Editing a nanobody against a GreA/GreB C-terminal domain protein

The target is an alphaproteobacterial protein containing a transcription elongation factor GreA/GreB C-terminal domain. Its binding site spans helices, strands and loops, mixing hydrophobic side chains with arginines and aspartates.

Target sequence: MTDASRPPIHLIDTEAERLGDLALAAEARLPEAAGLLLREIERAAVHAAESFPQGVVRMGARVDFVDEGTGARRTVELVYPPEADIGAGKLSILSLVGAGLIGLAEGQTIRWPDRSGAERLLKIERVLFGQD

Starting nanobody: QVQLVESGGGLVQAGGSLRLSCAASGLTFSTYITGWFRQAPGKEREFVAAILADGSTQYADSVKGRFTISRDNSKNTQYLQMNSLKPEDTAVYYCAADRDDIGGSDGSGYYWGQGTQVTVSS

Predicted structure:
């Protein structure tokens, strides 16, 4: 019911399936992030990989975004949990921020909780996918 | 109000060991990404070690195999065991908890302790 007030998101069909399986498997360990990710998957427009829109966050993308609550600009690479690496800026999809970024397009903003439960706006500035 | 209080720093000879502690109040460590950063004179604060939300640990390359992070949730305290210390490990060490759940290596969006000095003499 609340999804009508959120920007639409877009997922690759095979990624939506894998992310759903991942979130269900992690639900007991990471209930907050897994739950948020499942809600985003349920509302997503799903595409074949070859027709996936440009400038949309997908797994493996590097994402420049702004946390409008603090004004900070950040860059992360969105990865599956075994690939997470704080030193290399690789952010797990099973984090609160990771679950909020997936499927958003450049210029989109989403209202999203931080660890304290307070909401802030995360705005996508740039999405890069591939090694160049 | 969140407070992170480090202890256990000091002067030690190269090859020696130290164990740092950080007790938290105003938040529960087990629900956060928590870790340690350090800042040497004239350098930017750098990532050292973390415990992620799923309980796994990560380390900066410069400390892998020598440092071990751990957490005792019943005491709301995390630890950094530092073995085989080198003069290059000399720094102020900071306890950190990731308020924004980003896990950034630049340290933005964390709660911070006051820091504890570690000095490794050659």
């Amino acid at each position: 019911m609340t999804d009508a007030s959120r920007p639409p998101i877009h997922l690759i069909d095979t990624e939506a399936e894998r992310l759903g399986d991942l979130a269900l498997a992690a639900e007991a360990r990471l209930p907050e992030a897994a739950g948020l990710l499942l809600r985003e998957i349920e509302r997503a427009a799903v595409h074949a990989a070859e027709s996936f829109p440009q400038g949309v966050v997908r797994m493996g993308a590097r994402v420049d975004f702004v946390d409008e609550g603090t004004g900070a600009r950040r860059t992360v690479e969105l990865v599956y949990p075994p690939e997470a690496d704080i030193g290399a800026g690789k952010l797990s999809i099973l984090s609160l921020v990771g679950a909020g970024l997936i499927g958003l397009a450049e210029g989109q903003t989403i209202r999203w909780p931080d660890r304290s439960g307070a909401e802030r706006l995360l705005k996508i500035e740039r999405v890069l996918f591939g090694q160049d | 109000q969140v407070q992170l209080v480090e202890s256990g720093g000091g002067l030690v000879q190269a090859g020696g060991s130290l164990r740092l502690s950080c007790a938290a109040s105003g938040l529960t460590f087990s629900t956060y990404i928590t870790g340690w950063f350090r800042q040497a004179p004239g350098k930017e604060r750098e990532f050292v070690a973390a415990i992620l939300a799923d309980g796994s640990t990560q380390y900066a390359d410069s400390v892998k195999g020598r440092f071990t992070i751990s957490r005792d949730n019943s005491k709301n305290t995390q630890y950094l065991q530092m073995n085989s210390l080198k003069p290059e490990d000399t720094a102020v060490y900071y306890c950190a908890a990731d308020r924004d759940d980003i896990g950034g290596s630049d340290g933005s969006g964390y709660y911070w302790g006051q820091g504890t000095q570690v000095t490794v003499s050659s």

Residues are numbered sequentially along each chain, not by an antibody scheme. All structures and outcomes here come from computational predictions of the interface, not from measurements.

At the start, the binder's CDR3 loop forms salt bridges from Asp100 to target Arg74 and from Asp101 to target Arg115. Binder Tyr32 in CDR1 also rests against Arg115, while framework Phe47, CDR2 Gln58 and CDR3 Ser105 gather around target Ile86. Each candidate is made from, and compared with, the best design so far, called the template.

The first candidate has tryptophan in place of both Gln58 and Asp101, and leucine in place of Gly103. It ranks far worse, with no reliable pose. Gln58 had hydrogen-bonded to the backbone of target Ala84 and Ile86, and Asp101 to that of target Leu96. Bulky rings may suit these polar roles badly, but the three edits cannot be separated.

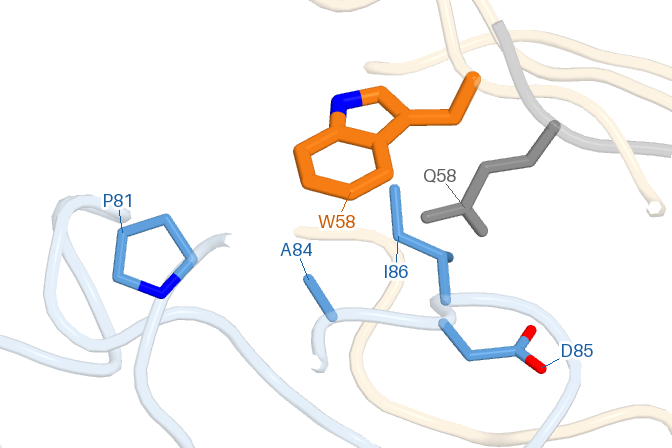
Tryptophan in place of Gln58 near target Ala84, Asp85 and Ile86, with the old side chain gray, the new one orange and target residues blue. Only one of the repeated predictions is pictured each time, with dashes for its possible hydrogen bonds; the description keeps to bonds found in a majority of the models.

Asparagine in place of Asp101, alone, gives a far poorer predicted binder, whose placement is uncertain. Asparagine is about the size of aspartate but neutral, so it cannot form the salt bridge to target Arg115. This suggests that the charge matters here.

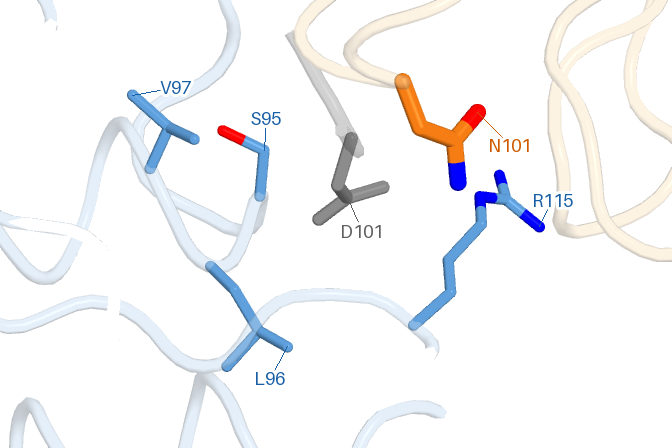
Asparagine in place of Asp101, with target Ser95, Leu96, Val97 and Arg115.

With tyrosine in place of Asp54 and glycine in place of Asp100, the candidate ranks worse. In the template, Asp54 of CDR2 lies against target Leu30, and Asp100 pairs with target Arg74. Glycine cannot keep that pairing and may loosen the loop, though no dependable pose supports this reading.

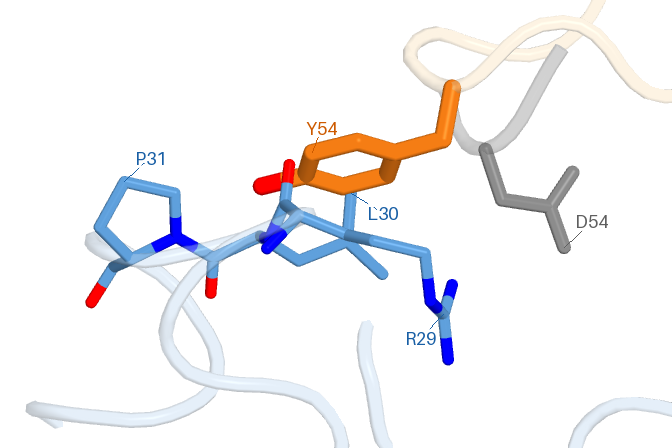
Tyrosine in place of Asp54, overlaid on the template's pose near target Arg29, Leu30 and Pro31.

Asparagine in place of Asp54, tyrosine in place of Asp98 and lysine in place of Arg99 give a candidate predicted to bind far more weakly. Both original CDR3 residues only graze target Arg115, and the new complex is too uncertain to show a cause.

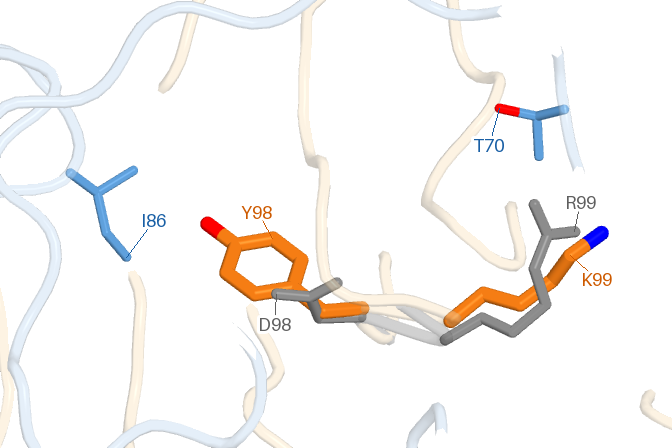
Lysine in place of Arg99 and tyrosine in place of Asp98, overlaid on the template's pose with target Thr70 and Ile86.

Aspartate in place of Thr31, together with lysine in place of Arg99, ranks better. Both old residues merely brushed the target. Now Lys99 forms a salt bridge with target Asp114 and a backbone-to-backbone hydrogen bond with target Arg115, and Asp31 adds another backbone hydrogen bond to Arg115. Binder Leu52 also meets target Ile86, although Tyr32 loses its packing. A firmer hold on the Arg115 loop may explain the gain. Both edits enter the template.

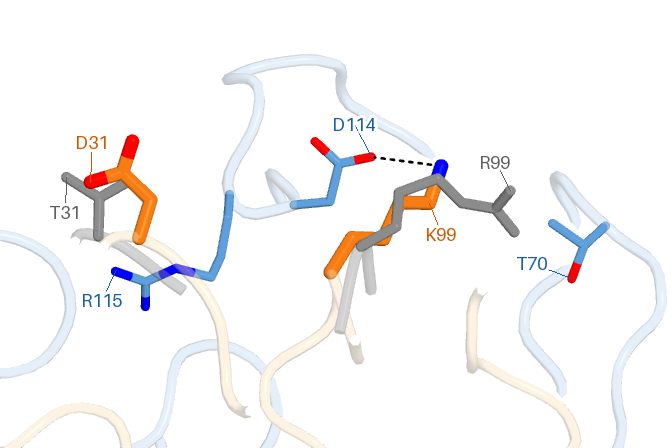
Lysine in place of Arg99 and aspartate in place of Thr31, with target Thr70, Asp114 and Arg115.

Asparagine in place of Gln58 and tryptophan in place of Asp100 make a poorer predicted binder. The shorter Asn58 keeps the hydrogen bond to the backbone of target Ile86 but loses the one to Ala84. Asp100, which in this template pairs with target Arg120, gives way to a ring lying against target Val97, Arg120 and Leu122. Either loss could outweigh the added packing.

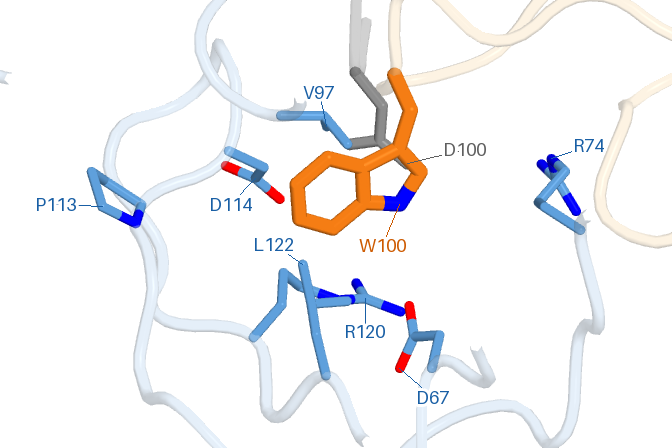
Tryptophan in place of Asp100, with target Val97, Asp114, Arg120 and Leu122.

A candidate with asparagine in place of Gln58 and glutamate in place of Ile102 is predicted to bind more tightly. Ile102 had offered only packing, against target Phe65, Arg74 and Val97. Glu102 still touches the latter two and forms salt bridges with target Arg74 and Arg120. Asn58 again bonds to Ile86 but not Ala84, and leans on target Asp85. An acid between two arginines is a plausible source of the gain, though it is not tested alone. Both edits are carried forward.

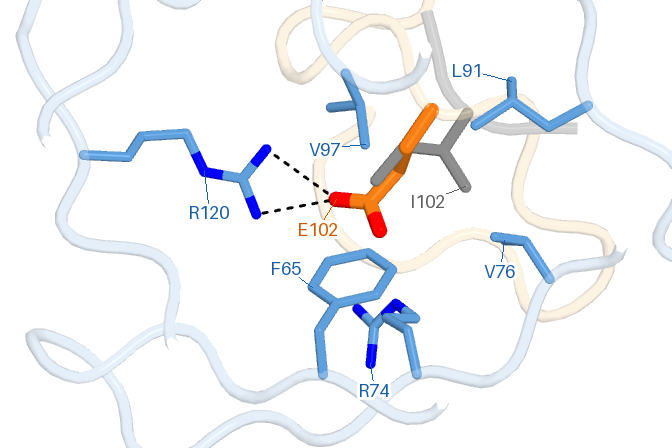
Glutamate in place of Ile102, with target Phe65, Arg74, Val97 and Arg120.

Next come tyrosine in place of Asp31, methionine in place of Ile33 and phenylalanine in place of Asp101. The candidate ranks far worse and cannot be placed with confidence. Both aspartates had engaged target Arg115, and the earlier asparagine result suggests that losing the charge at 101 could be enough.

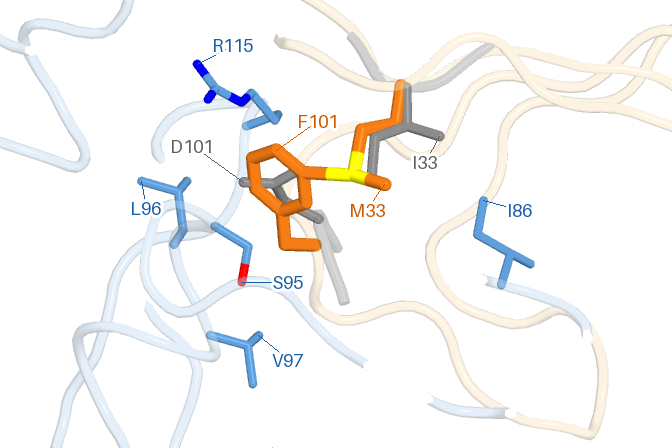
Phenylalanine in place of Asp101 and methionine in place of Ile33, overlaid on the template's pose with target Ile86, Leu96 and Arg115.

Valine in place of Tyr32 and serine in place of Ala50 yield a far poorer predicted binder, without a trustworthy pose. Tyr32 is back against target Arg115 in this template, and Ala50 skims target Ile86. Valine lacks the broad aromatic face that suits arginine, while serine puts a hydroxyl near a hydrophobic group. Either might be costly.

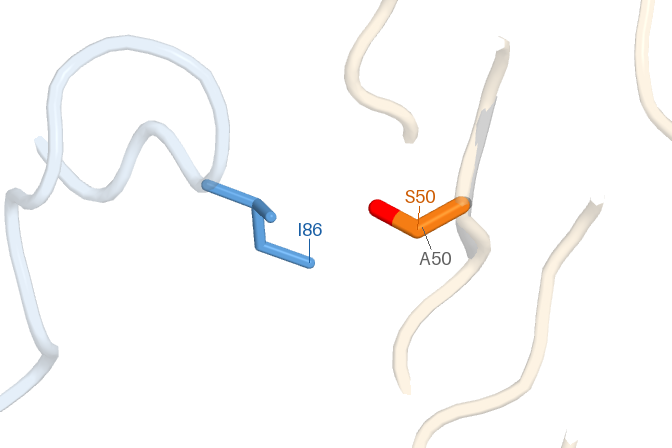
Serine in place of Ala50, overlaid on the template's pose beside target Ile86.

With arginine in place of Tyr32, leucine in place of Ile33 and threonine in place of Ser108, the candidate is predicted to bind far more weakly. Arg32 could repel target Arg115, and Thr108 could disturb the serine's hydrogen bond to target Arg74. With no reliable pose, both ideas remain conjecture.

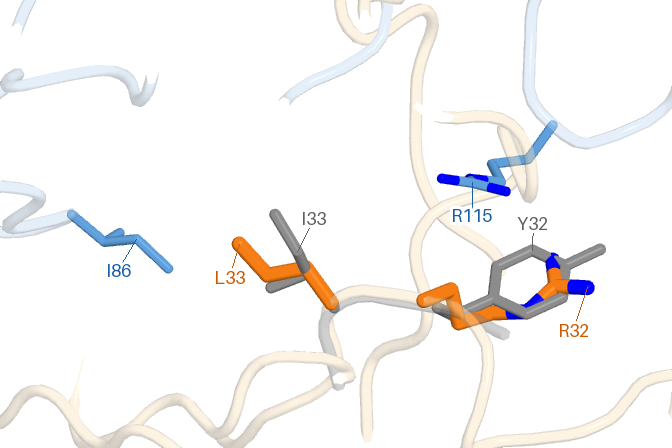
Leucine in place of Ile33 and arginine in place of Tyr32, overlaid on the template's pose with target Ile86 and Arg115.

Arginine in place of Gly103, combined with glycine in place of Ser108, ranks far worse, and the binder sits differently. Gly103 lay near target Ile86 and Leu91, whereas Arg103 just reaches target Glu32 and Arg115. Gly108 gives up the hydrogen bond to target Arg74. The original pose may have no room for a long side chain at 103.

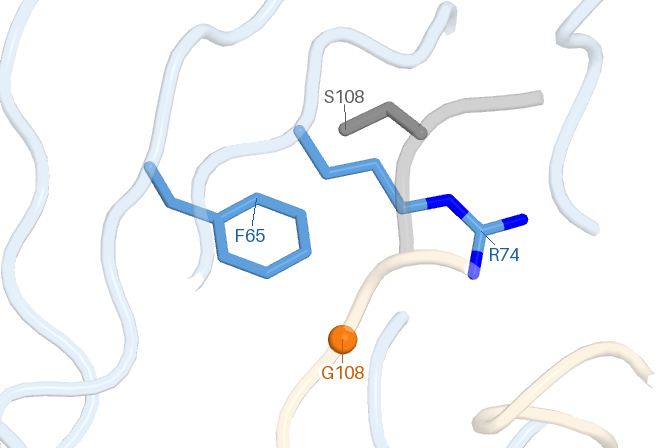
Glycine in place of Ser108 near target Phe65 and Arg74, with the template overlaid on the candidate's pose.

Phenylalanine in place of Asp100 and serine in place of Glu102 produce a poorer predicted binder. Phe100 nestles among target Val97, Asp114, Arg120 and Leu122, and Ser102 hydrogen-bonds to target Arg74. However, the salt bridges of both old acids disappear, as does that of binder Lys99, now close to positively charged Arg120. The target's arginines seem to need an acidic partner here.

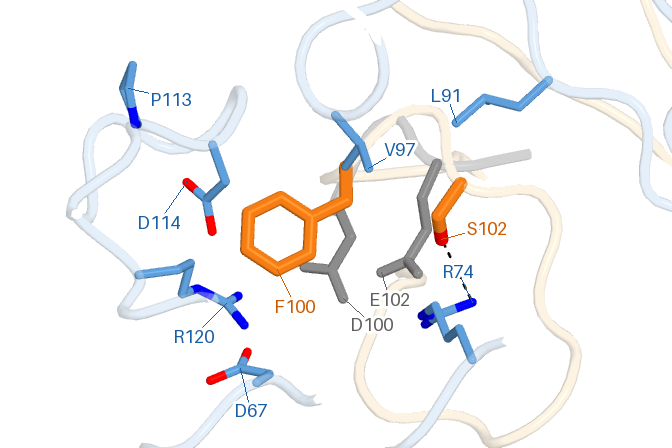
Phenylalanine in place of Asp100 and serine in place of Glu102, with target Arg74, Val97, Asp114 and Arg120.

Phenylalanine in place of Leu52, a single CDR2 edit, ranks far worse. Both side chains contact target Ala84 and Ile86, so the local contacts do not explain it. Farther away, binder Lys99 loses its salt bridge to target Asp114, and Glu102 approaches the like-charged target Asp67. The larger ring may shift the rest of the interface.

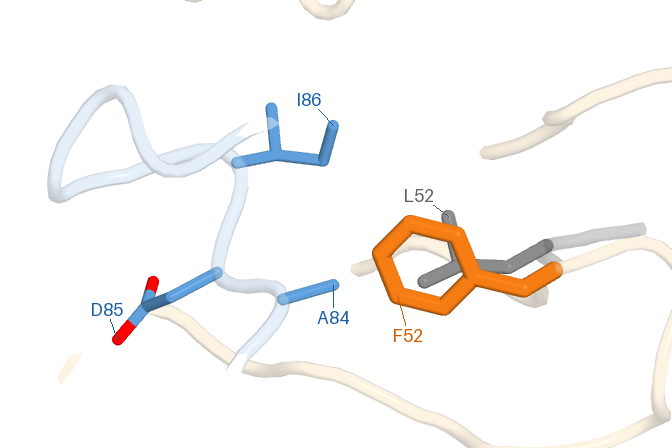
Phenylalanine in place of Leu52, with target Ala84, Asp85 and Ile86.

With glutamate in place of Asp101, the candidate is predicted to bind more weakly. Glutamate keeps the same packing, the hydrogen bond to target Leu96 and the salt bridge to target Arg115. Elsewhere, binder Ser105 leaves target Ile86 and Asp54 meets target Leu30. The extra methylene may nudge the loop, implying that length matters as well as charge.

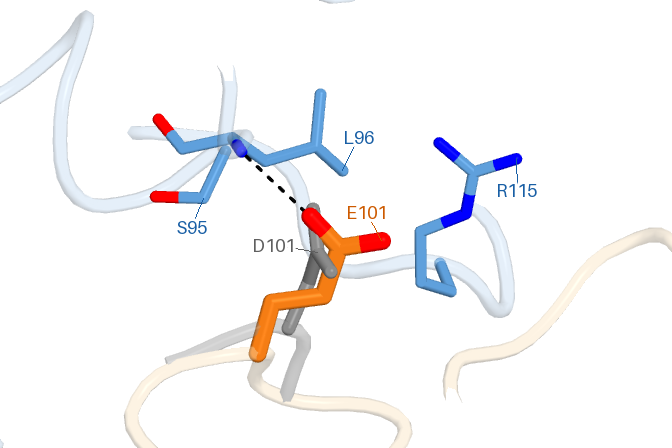
Glutamate in place of Asp101, with target Ser95, Leu96 and Arg115.

Leucine in place of Ile33, this time alone, gives a better predicted binder. Isoleucine hardly reached target Ile86, whereas leucine sits against it. Binder Asn58 also gains contact with Ile86 as Leu52 loses it. Moving the branch point probably improves the fit, a benefit hidden when this edit came with two others. Leu33 joins the template.

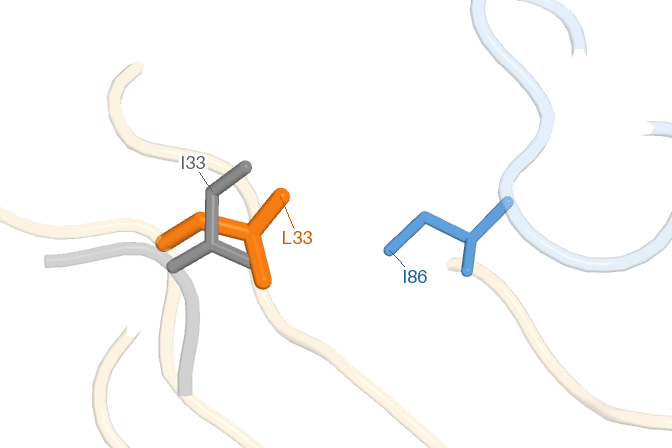
Leucine in place of Ile33, beside target Ile86.

Phenylalanine in place of Asp101, with isoleucine in place of Glu102, ranks far worse. The two acids had bridged to target Arg115, Arg74 and Arg120. Phe101 now only brushes target Leu91, Ile102 finds no lasting partner, and binder Tyr32 and Leu33 lose their packing. Hydrophobic side chains apparently cannot replace these charged anchors.

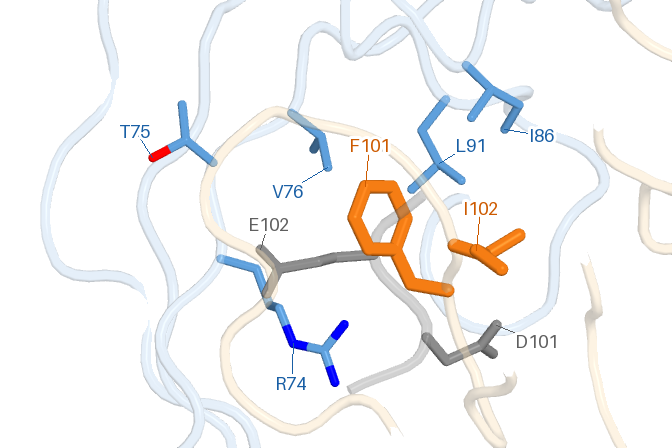
Isoleucine in place of Glu102 and phenylalanine in place of Asp101 near target Arg74, Ile86 and Leu91, with the template overlaid on the candidate's pose.

Glutamate in place of Asp54, tryptophan in place of Asp100 and alanine in place of Gly104 give a candidate predicted to bind more tightly. Asp100 had paired with target Arg120 but sat near the negative target Asp67 and Asp114. Trp100 instead packs against Ala72, Asp114 and Arg120. Gly104 had grazed target Ile86, while Ala104 rests on target Arg74, and position 54 stays peripheral. Binder Lys99 loses its salt bridge and Ser108 its hydrogen bond. Unlike the earlier candidates with a ring at 100, this one has Glu102 to pair with Arg120, which may make Asp100 dispensable. No edit is isolated, and all three are kept.

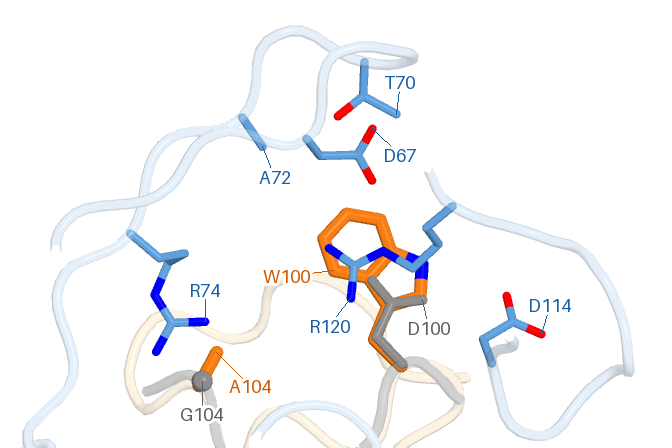
Tryptophan in place of Asp100 and alanine in place of Gly104, with target Ala72, Arg74, Asp114 and Arg120.

Lysine in place of Ala53 makes a far poorer predicted binder. The small CDR2 alanine scarcely touched target Leu30 and Arg115. Lysine lies along Leu30 but brings a positive charge near Arg115, and binder Asp101 loses its salt bridge to that arginine. Repulsion probably disrupts this central pairing.

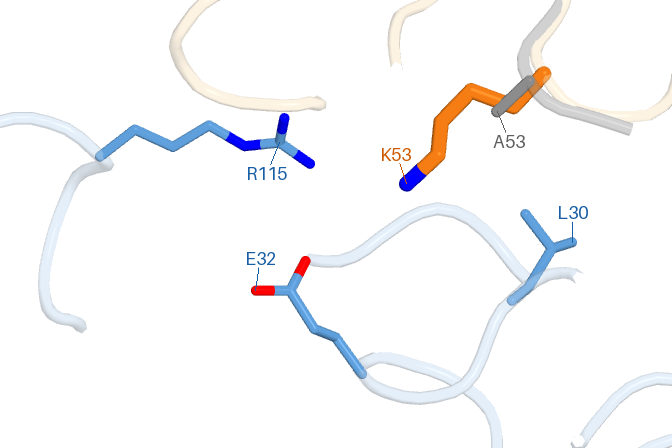
Lysine in place of Ala53, with target Leu30, Glu32 and Arg115.

The best design overall carries Asp31, Leu33, Glu54, Asn58, Lys99, Trp100, Glu102 and Ala104, and it ranks far better than the starting nanobody.

Final sequence: QVQLVESGGGLVQAGGSLRLSCAASGLTFSDYLTGWFRQAPGKEREFVAAILAEGSTNYADSVKGRFTISRDNSKNTQYLQMNSLKPEDTAVYYCAADKWDEGASDGSGYYWGQGTQVTVSS

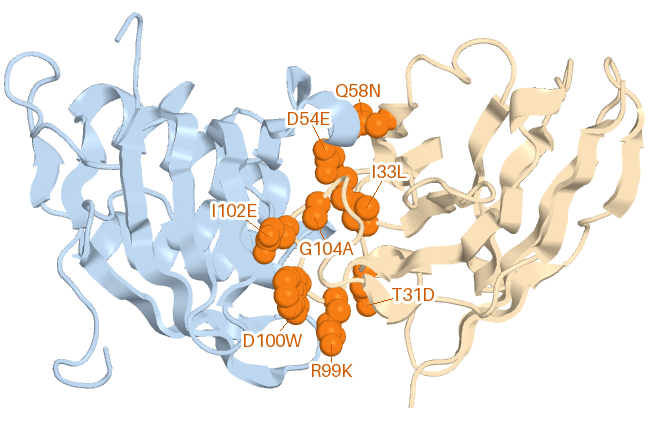
The whole final complex, with the target pale blue, the binder pale orange and side chains that differ from the start as orange spheres.

The predictions favor a binder whose CDR3 meets the target's arginines with well-placed acids. The clearest preference is aspartate at 101, pairing with target Arg115 and bonding to the Leu96 backbone, where even asparagine and glutamate rank worse. Glutamate at 102 serves target Arg74 and Arg120, and with it present, tryptophan at 100 and alanine at 104 can supply packing. Binder Asp31, Tyr32 and Lys99 hold target Arg115 through backbone hydrogen bonds and an aromatic face. Around target Ile86, the models favor a close fit from binder Leu33, Phe47 and Ser105, with an amide at 58 bonding to the target backbone.

The predictions disfavor a positive side chain at binder position 53 beside target Arg115, a bulky ring at 52, and removal of the acids at 101 and 102. Replacing Tyr32 or enlarging Gly103 also looks risky, although those edits appear only in combination with others.